Our target was an HTH hxlR-type domain-containing protein, a member of the helix-turn-helix family. Its binding site spanned a helical surface and the neighboring strands and loops.

Here is the target sequence: MATPKPGKPVRGSKTGQPIMALFDLLGRSWAMGIIWHLYRGPSTFRKLQEYCESISPTTLNKRLKELTESHLIERSIDGYVLTEQGKELFELLSPLGKWAKTWANNYTSK

And here is the starting minibinder, 84 residues long: SAKEERERLERRFGNPKAADAYLTAREIVEEGDPEEIEDARDFLELELKFIGISKKKRKEILKAFDSWSKAFEKKHAAKKAAAQ

A model of the two together, with the target as the first chain:
């Protein structure tokens, strides 16, 4: 599956709304997890494999290529790192962790 | 054994990290299919560059990967034909 591009049709949007391209990318296996992990610092392919339990090397390579083509990560001397855009995205997304915790507690409290 | 093959590649390539990158590229293809060969090769080339492997040695390692990939393609085609 090709890297989603803003302005082109993607899963969930025939008009290619940019937010839906972002959701399509982030919804792929481990894409969010890779961004979360890299916010903590650079990581090599092998360390990302360890963090993303059960991810195949094929899938991990595809995710890294897609995230790189989307300008969210890049390769550095110390491994993969978030770009400035990737860091901005993480900071926009990180509050969802707190929201999800509250959501899960309310769900179990019915 | 996998350990013996890794040690042989480390001696052949002169660098443990280069051997690991090469074996990772093979895993990318083996866990997928021949469609992944180009992407695996791109991964290997990039890794060798950042490891600091000389251009001449990178060419040798990539040639080894290309030879392996051709053999993998032949085995895959034969397996697919036998399954029909």
């Amino acid at each position: 599956m090709a890297t989603p591009k803003p302005g082109k049709p993607v899963r969930g949007s025939k008009t290619g709304q940019p937010i839906m391209a972002l959701f399509d990318l982030l919804g792929r296996s481990w894409a969010m997890g890779i961004i979360w992990h890299l916010y903590r610092g650079p990581s090599t392919f092998r360390k990302l494999q360890e963090y993303c339990e059960s991810i195949s090397p094929t899938t991990l390579n595809k995710r890294l290529k897609e995230l790189t083509e989307s300008h969210l990560i890049e390769r550095s001397i110390d491994g993969y790192v978030l770009t400035e855009q990737g860091k901005e995205l993480f900071e926009l997304l990180s509050p969802l962790g707190k929201w999800a915790k509250t959501w899960a507690n309310n769900y179990t409290s019915k | 054994s996998a350990k013996e093959e890794r040690e042989r590649l480390e001696r052949r390539f002169g660098n443990p990290k280069a051997a690991d990158a090469y074996l990772t590229a093979r895993e990318i293809v083996e866990e997928g299919d021949p469609e992944e060969i180009e992407d695996a090769r791109d991964f290997l080339e990039l890794e060798l560059k950042f490891i600091g492997i000389s251009k001449k040695k990178r060419k040798e390692i990539l040639k080894a990967f290309d030879s392996w990939s051709k053999a993998f393609e032949k085995k895959h085609a034969a397996k697919k034909a036998a399954a029909q």

At that site, the target offered the positive charges of Arg46, Lys62, Lys65 and Arg75, the nonpolar surfaces of Phe45, Pro57 and Ile77, and polar groups such as Thr58 and Asn61. The binder met them with its second and third helices. Each design made one or more swaps in the best sequence so far, which I'll call the parent. All the structures and outcomes I'll describe were computed from predicted interfaces, not measured.

We begin with D20Q, which greatly diminished predicted binding. In the parent, Asp20 on the binder's second helix formed a salt bridge with the target's Arg46. Neutral glutamine only grazed that arginine, which suggested that the negative charge mattered. Farther away, the binder's Ile28 lost its packing against target Phe45, as did its Asp39 against target Lys65.

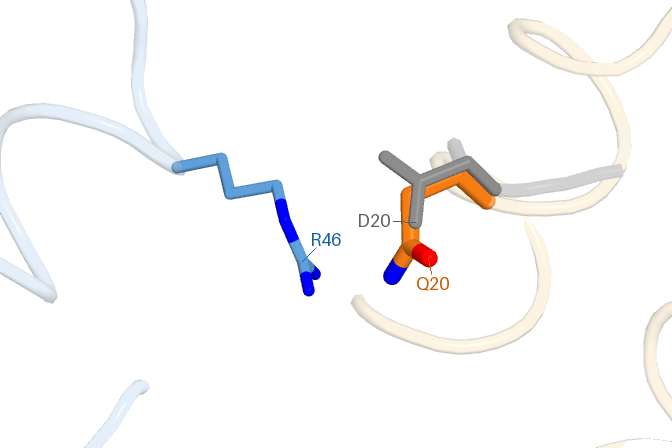
D20Q is shown beside target Arg46, with the old side chain in gray, the new one in orange and the target residue in blue. The close-ups each come from a single predicted structure, whose polar contacts are dashed; the text counts only contacts that most of the models share.

The predicted affinity conferred by F43Y+F50D trailed far behind the parent's. Both phenylalanines sat on the binder's third helix, Phe43 against the target's Phe45, and Phe50 against its Arg75, Ser76 and Ile77. With a hydroxyl added to one ring and the other replaced by a carboxylate, the binder could not be placed reliably. This design alone could not apportion the blame.

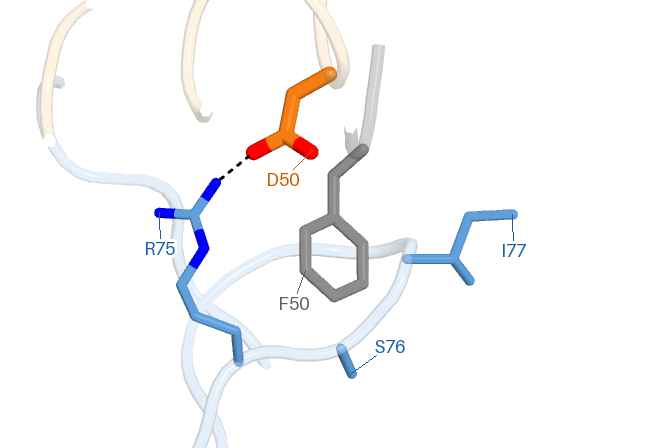
The F50D swap is shown with target Arg75, Ser76 and Ile77.

Introduced into the binder, T24W severely compromised the modelled affinity. Thr24, on the second helix, had rested against the target's Phe45 and hydrogen-bonded to its Arg46. No trustworthy arrangement emerged for the variant, so I can only infer that tryptophan was too bulky for the space.

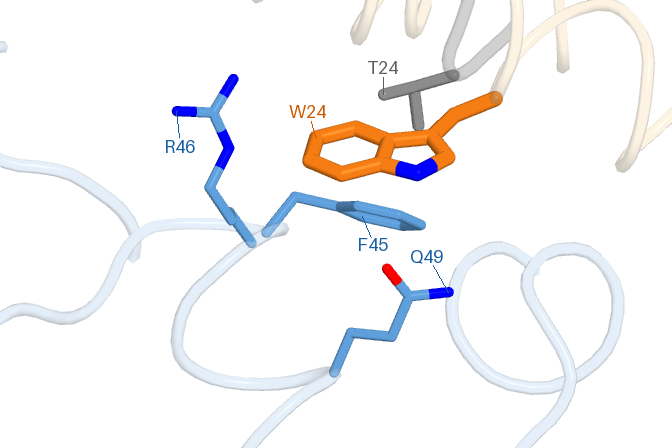
T24W is shown among target Phe45, Arg46 and Gln49.

As for predicted binding, the variant carrying F50D alone was impaired. The binder's Asp50 formed a salt bridge with target Arg75, but that apparently did not repay the loss of the ring's packing across Arg75, Ser76 and Ile77. The setback was smaller than with F43Y+F50D, implying that the binder's Tyr43 had added to the damage in that pair.

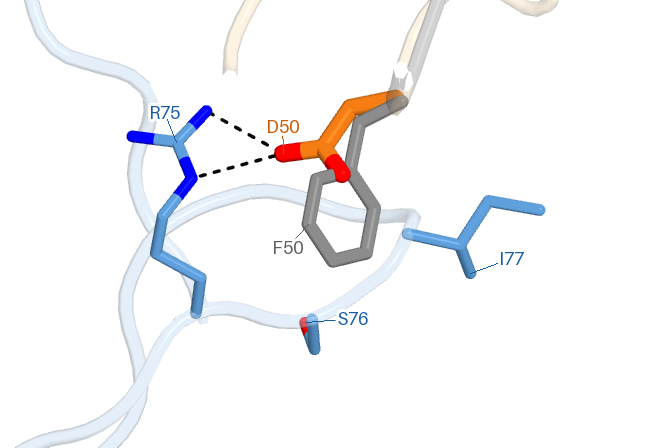
F50D is shown against target Arg75, Ser76 and Ile77.

With D39A+F50G, recognition of the target was expected to deteriorate sharply. Asp39, on the binder's third helix, had made a backbone hydrogen bond with target Asn61, and had both leaned on target Lys65 and paired with its charge. Alanine removed the acid, while glycine removed the binder's Phe50 ring and may have loosened the helix. The resulting complex was too uncertain to separate these effects.

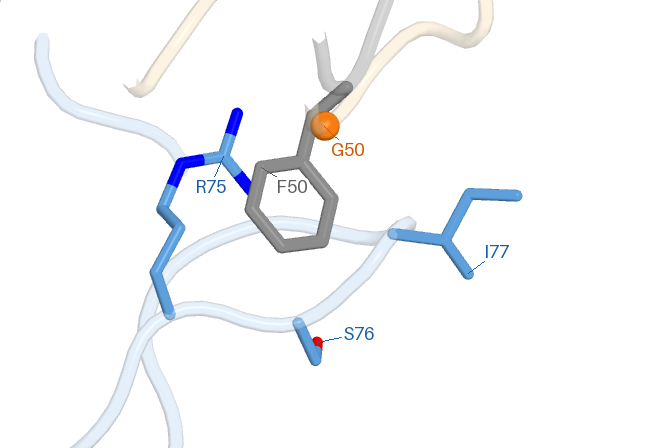
The F50G swap is shown near target Arg75, Ser76 and Ile77.

The binder bearing F50W badly underperformed the parent in the predictions. Tryptophan still lay against the target's Arg75, Ser76 and Ile77, so the local contacts did not explain the drop. However, binder Ile28 came away from target Phe45, and binder Asp39 stopped packing against target Lys65. Perhaps accommodating the larger ring shifted the rest of the interface.

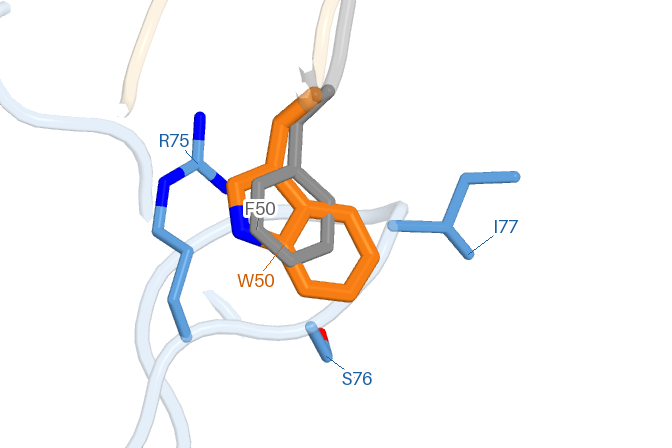
F50W is shown alongside target Arg75, Ser76 and Ile77.

Next came E27L+D39A, and computed binding was greatly diminished. On the binder's second helix, Leu27 kept glutamate's contact with target Pro57 but lost its salt bridge to Arg46. Ala39 kept the backbone hydrogen bond with target Asn61 but let go of Lys65. Meanwhile, the binder's Glu31 left target Pro57 for hydrogen bonds with Ser56 and the Thr58 backbone, and binder Ile28 lost target Phe45. The new bonds evidently did not compensate, though neither swap could be blamed individually.

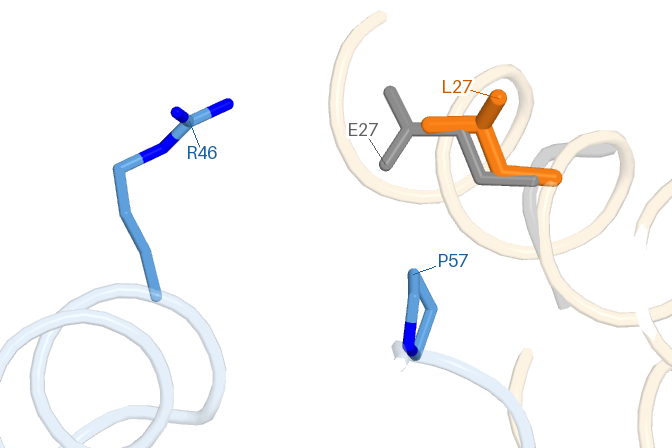
The E27L swap is shown with target Arg46 and Pro57.

The modelled affinity conferred by E47D fell far short of the parent's. Glu47, on the binder's third helix, had formed a salt bridge with target Arg75. Aspartate carried the same charge on a side chain one carbon shorter, yet yielded no dependable binding geometry. I would infer that reach mattered as well as charge.

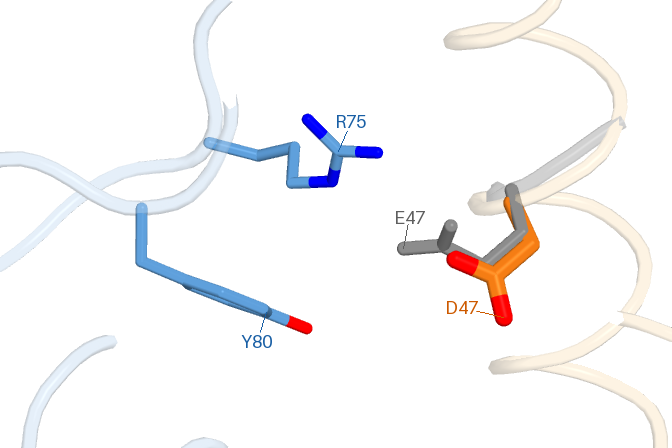
E47D, laid onto the parent's pose, is shown with target Arg75 and Tyr80.

Introducing E36D+F50H left the predicted affinity heavily compromised. Glu36, on the binder's third helix, had touched target Thr58 and formed a salt bridge with Lys62; the shorter aspartate kept only Thr58. The binder's His50 still met target Arg75 and Ser76 but missed Ile77, and binder Asp39 lost its packing against target Lys65. Either smaller side chain, or both, could have been responsible.

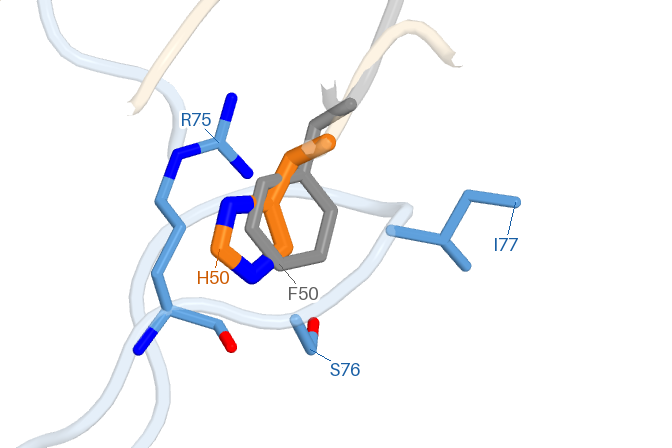
The F50H swap is shown beside target Arg75, Ser76 and Ile77.

In computed binding, the E27S+E36K variant was severely impaired. The binder's Ser27 stayed against target Pro57 but had no salt bridge to Arg46. Its Lys36 stayed against target Thr58 but put a positive charge near Lys62, plausibly turning attraction into repulsion. The packing of binder Ile28 and Asp39 against target Phe45 and Lys65, respectively, also disappeared. Again, the two swaps' shares were unresolved.

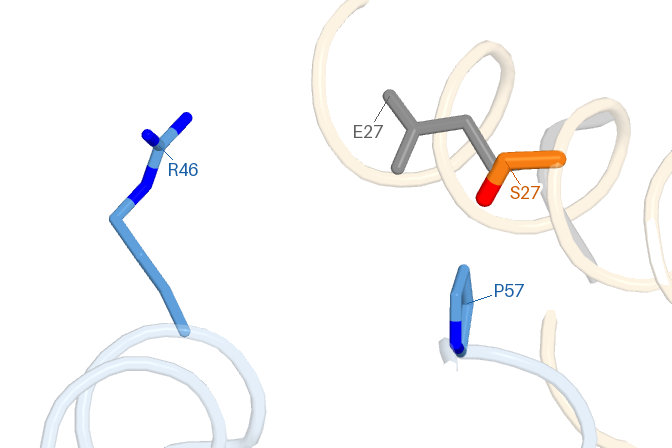
The E27S swap is shown near target Arg46 and Pro57.

With E36L, recognition of the target was predicted to deteriorate greatly. Leucine preserved the contact with target Thr58, and the only contact lost was the salt bridge to Lys62. That need not make the bridge itself essential, since a greasy side chain may simply have suited these polar, positively charged surroundings less well than glutamate.

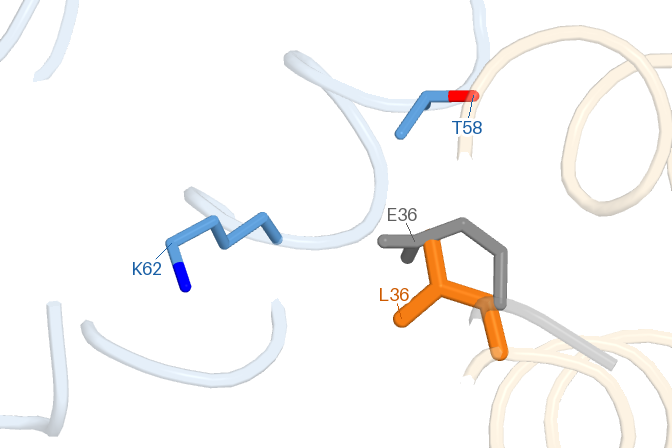
E36L is shown with target Thr58 and Lys62.

The binder bearing E47N underperformed the parent by a wide margin in modelled binding. Its salt bridge to target Arg75 became a hydrogen bond. The binder's Phe43 gained contact with target Asn61, but its Ile28, Asp39 and Phe50 lost their respective packing against target Phe45, Lys65 and Ile77. Together with E47D, this suggested that a short polar side chain could not stand in for glutamate.

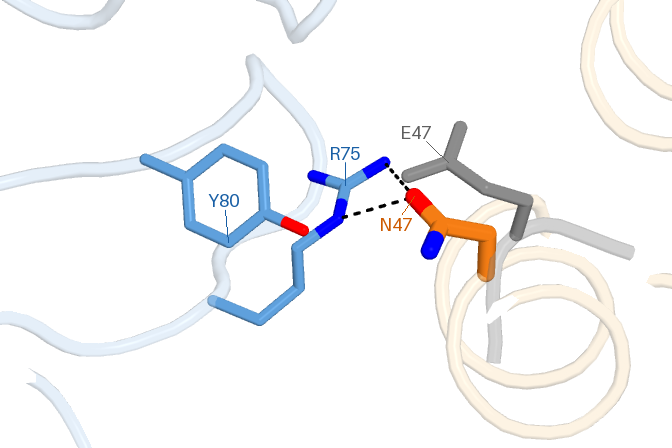
E47N is shown beside target Arg75 and Tyr80.

Then came E31A+D39S, which enhanced predicted binding. On the binder's second helix, Ala31 rested against target Pro57 as glutamate had, a job for which a methyl group seemed sufficient. Ser39 gave up aspartate's packing and salt bridge with target Lys65, and made a hydrogen bond to Asn61 in place of the earlier backbone one. A small hydroxyl may have suited that amide, but neither swap was tested alone. Both were carried forward in the new parent.

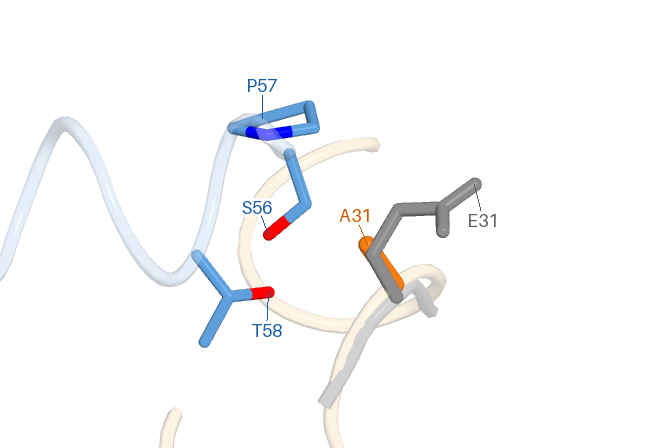
The E31A swap is shown with target Ser56, Pro57 and Thr58.

The computed affinity conferred by E47Y lagged far behind that of the new parent. Tyrosine put a bulky, neutral ring where glutamate had paired with target Arg75, and no convincing complex emerged. This again fitted a need for a negative charge with enough reach.

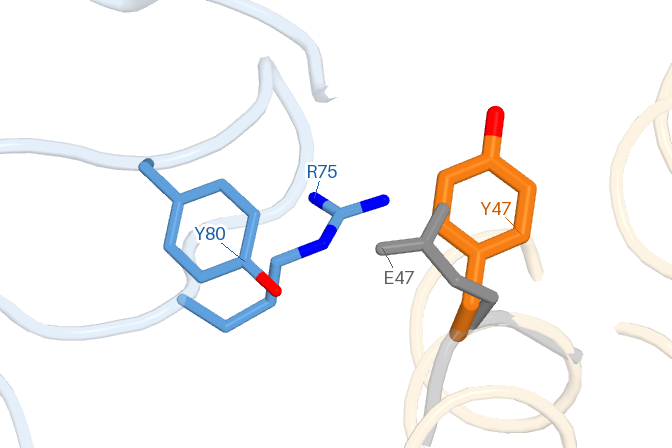
E47Y, overlaid on the parent's pose, is shown with target Arg75 and Tyr80.

Introduced into the binder, T24I improved the predicted affinity. Isoleucine kept threonine's contact with target Phe45 and traded the hydrogen bond to Arg46 for packing against it. Branched like threonine and much smaller than tryptophan, it probably fitted the space while offering more nonpolar surface to the ring and to arginine's hydrocarbon stem. The gain came even though binder Glu36 lost its salt bridge to target Lys62. This design became the parent.

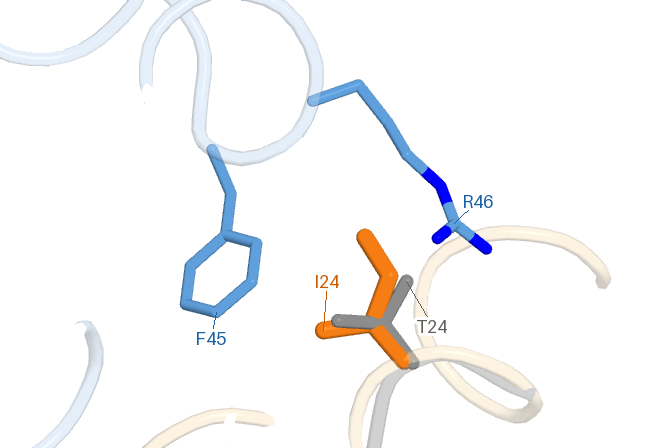
T24I is shown against target Phe45 and Arg46.

In modelled binding, the R6A+L23Q variant was essentially unchanged. Arg6, on the binder's first helix, had held a positive charge near target Arg46, whereas alanine made no lasting contact. On the second helix, Gln23 only brushed that same arginine, as leucine had. Binder Glu36 also regained its salt bridge to target Lys62. These changes looked favorable, so the contacts did not explain the flat result. The swaps were not kept.

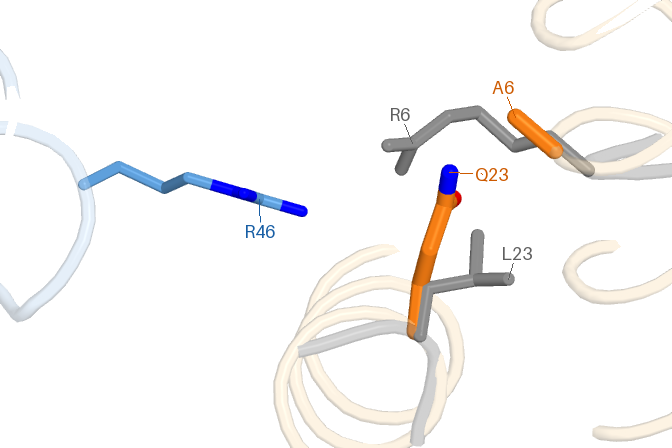
R6A+L23Q is shown around target Arg46.

With D42E, recognition of the target was expected to continue much as before. Asp42, on the binder's third helix, had no persistent partner, while the longer glutamate reached target Lys65 and formed a salt bridge. Such pairs often gain little when they compete with water, which may have been the case here. The parent was retained.

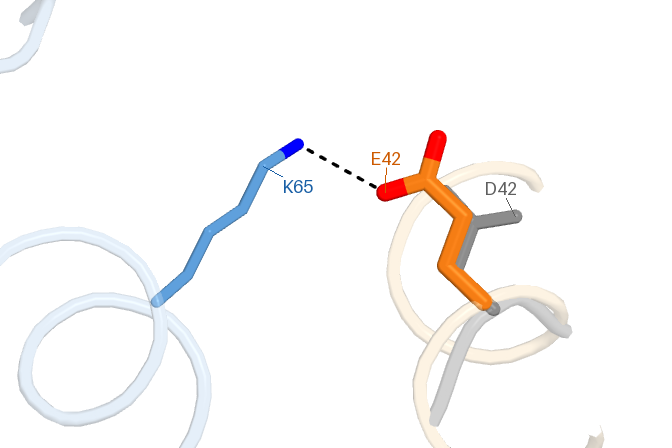
D42E is shown beside target Lys65.

The best design overall therefore carried T24I+E31A+D39S. Its predicted binding was far better than the starting binder's, and its interface was modelled with confidence.

Here is its sequence: SAKEERERLERRFGNPKAADAYLIAREIVEAGDPEEIESARDFLELELKFIGISKKKRKEILKAFDSWSKAFEKKHAAKKAAAQ

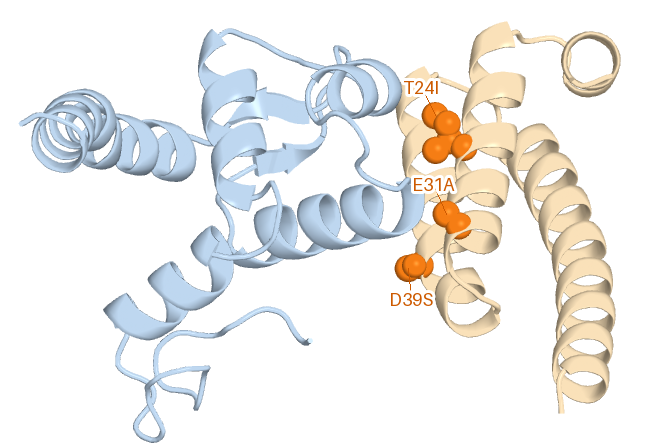
The whole final complex is shown with the target in pale blue, the binder in pale orange and the side chains changed by T24I+E31A+D39S as orange spheres.

So what did this target want from a binder? The predictions favored acidic partners for its arginines: binder Asp20 and Glu27 for target Arg46, and binder Glu47 for target Arg75. The evidence was clearest at binder positions 20 and 47, since Glu27 was only ever swapped in pairs. They also favored keeping binder Glu36 beside target Thr58, even without a salt bridge to Lys62.

Among those charges, they favored nonpolar side chains of the appropriate size. The binder's Ile24, Ile28 and Phe43 gathered around target Phe45, while its Leu46 and Phe50 lay along target Arg75. Small residues did well as a pair, binder Ala31 against target Pro57 and binder Ser39 bonded to target Asn61. The binder's Ile28 and Gly32, never varied, made backbone hydrogen bonds with target Thr58.

The predictions argued against tryptophan at binder positions 24 and 50, against trading Phe50 for an acid, against neutralizing Asp20 or making position 36 greasy, and against shortening or neutralizing Glu47. Adding salt bridges to the target's lysines brought no clear return. What they favored was keeping its arginines paired and fitting compact side chains against its helical surface.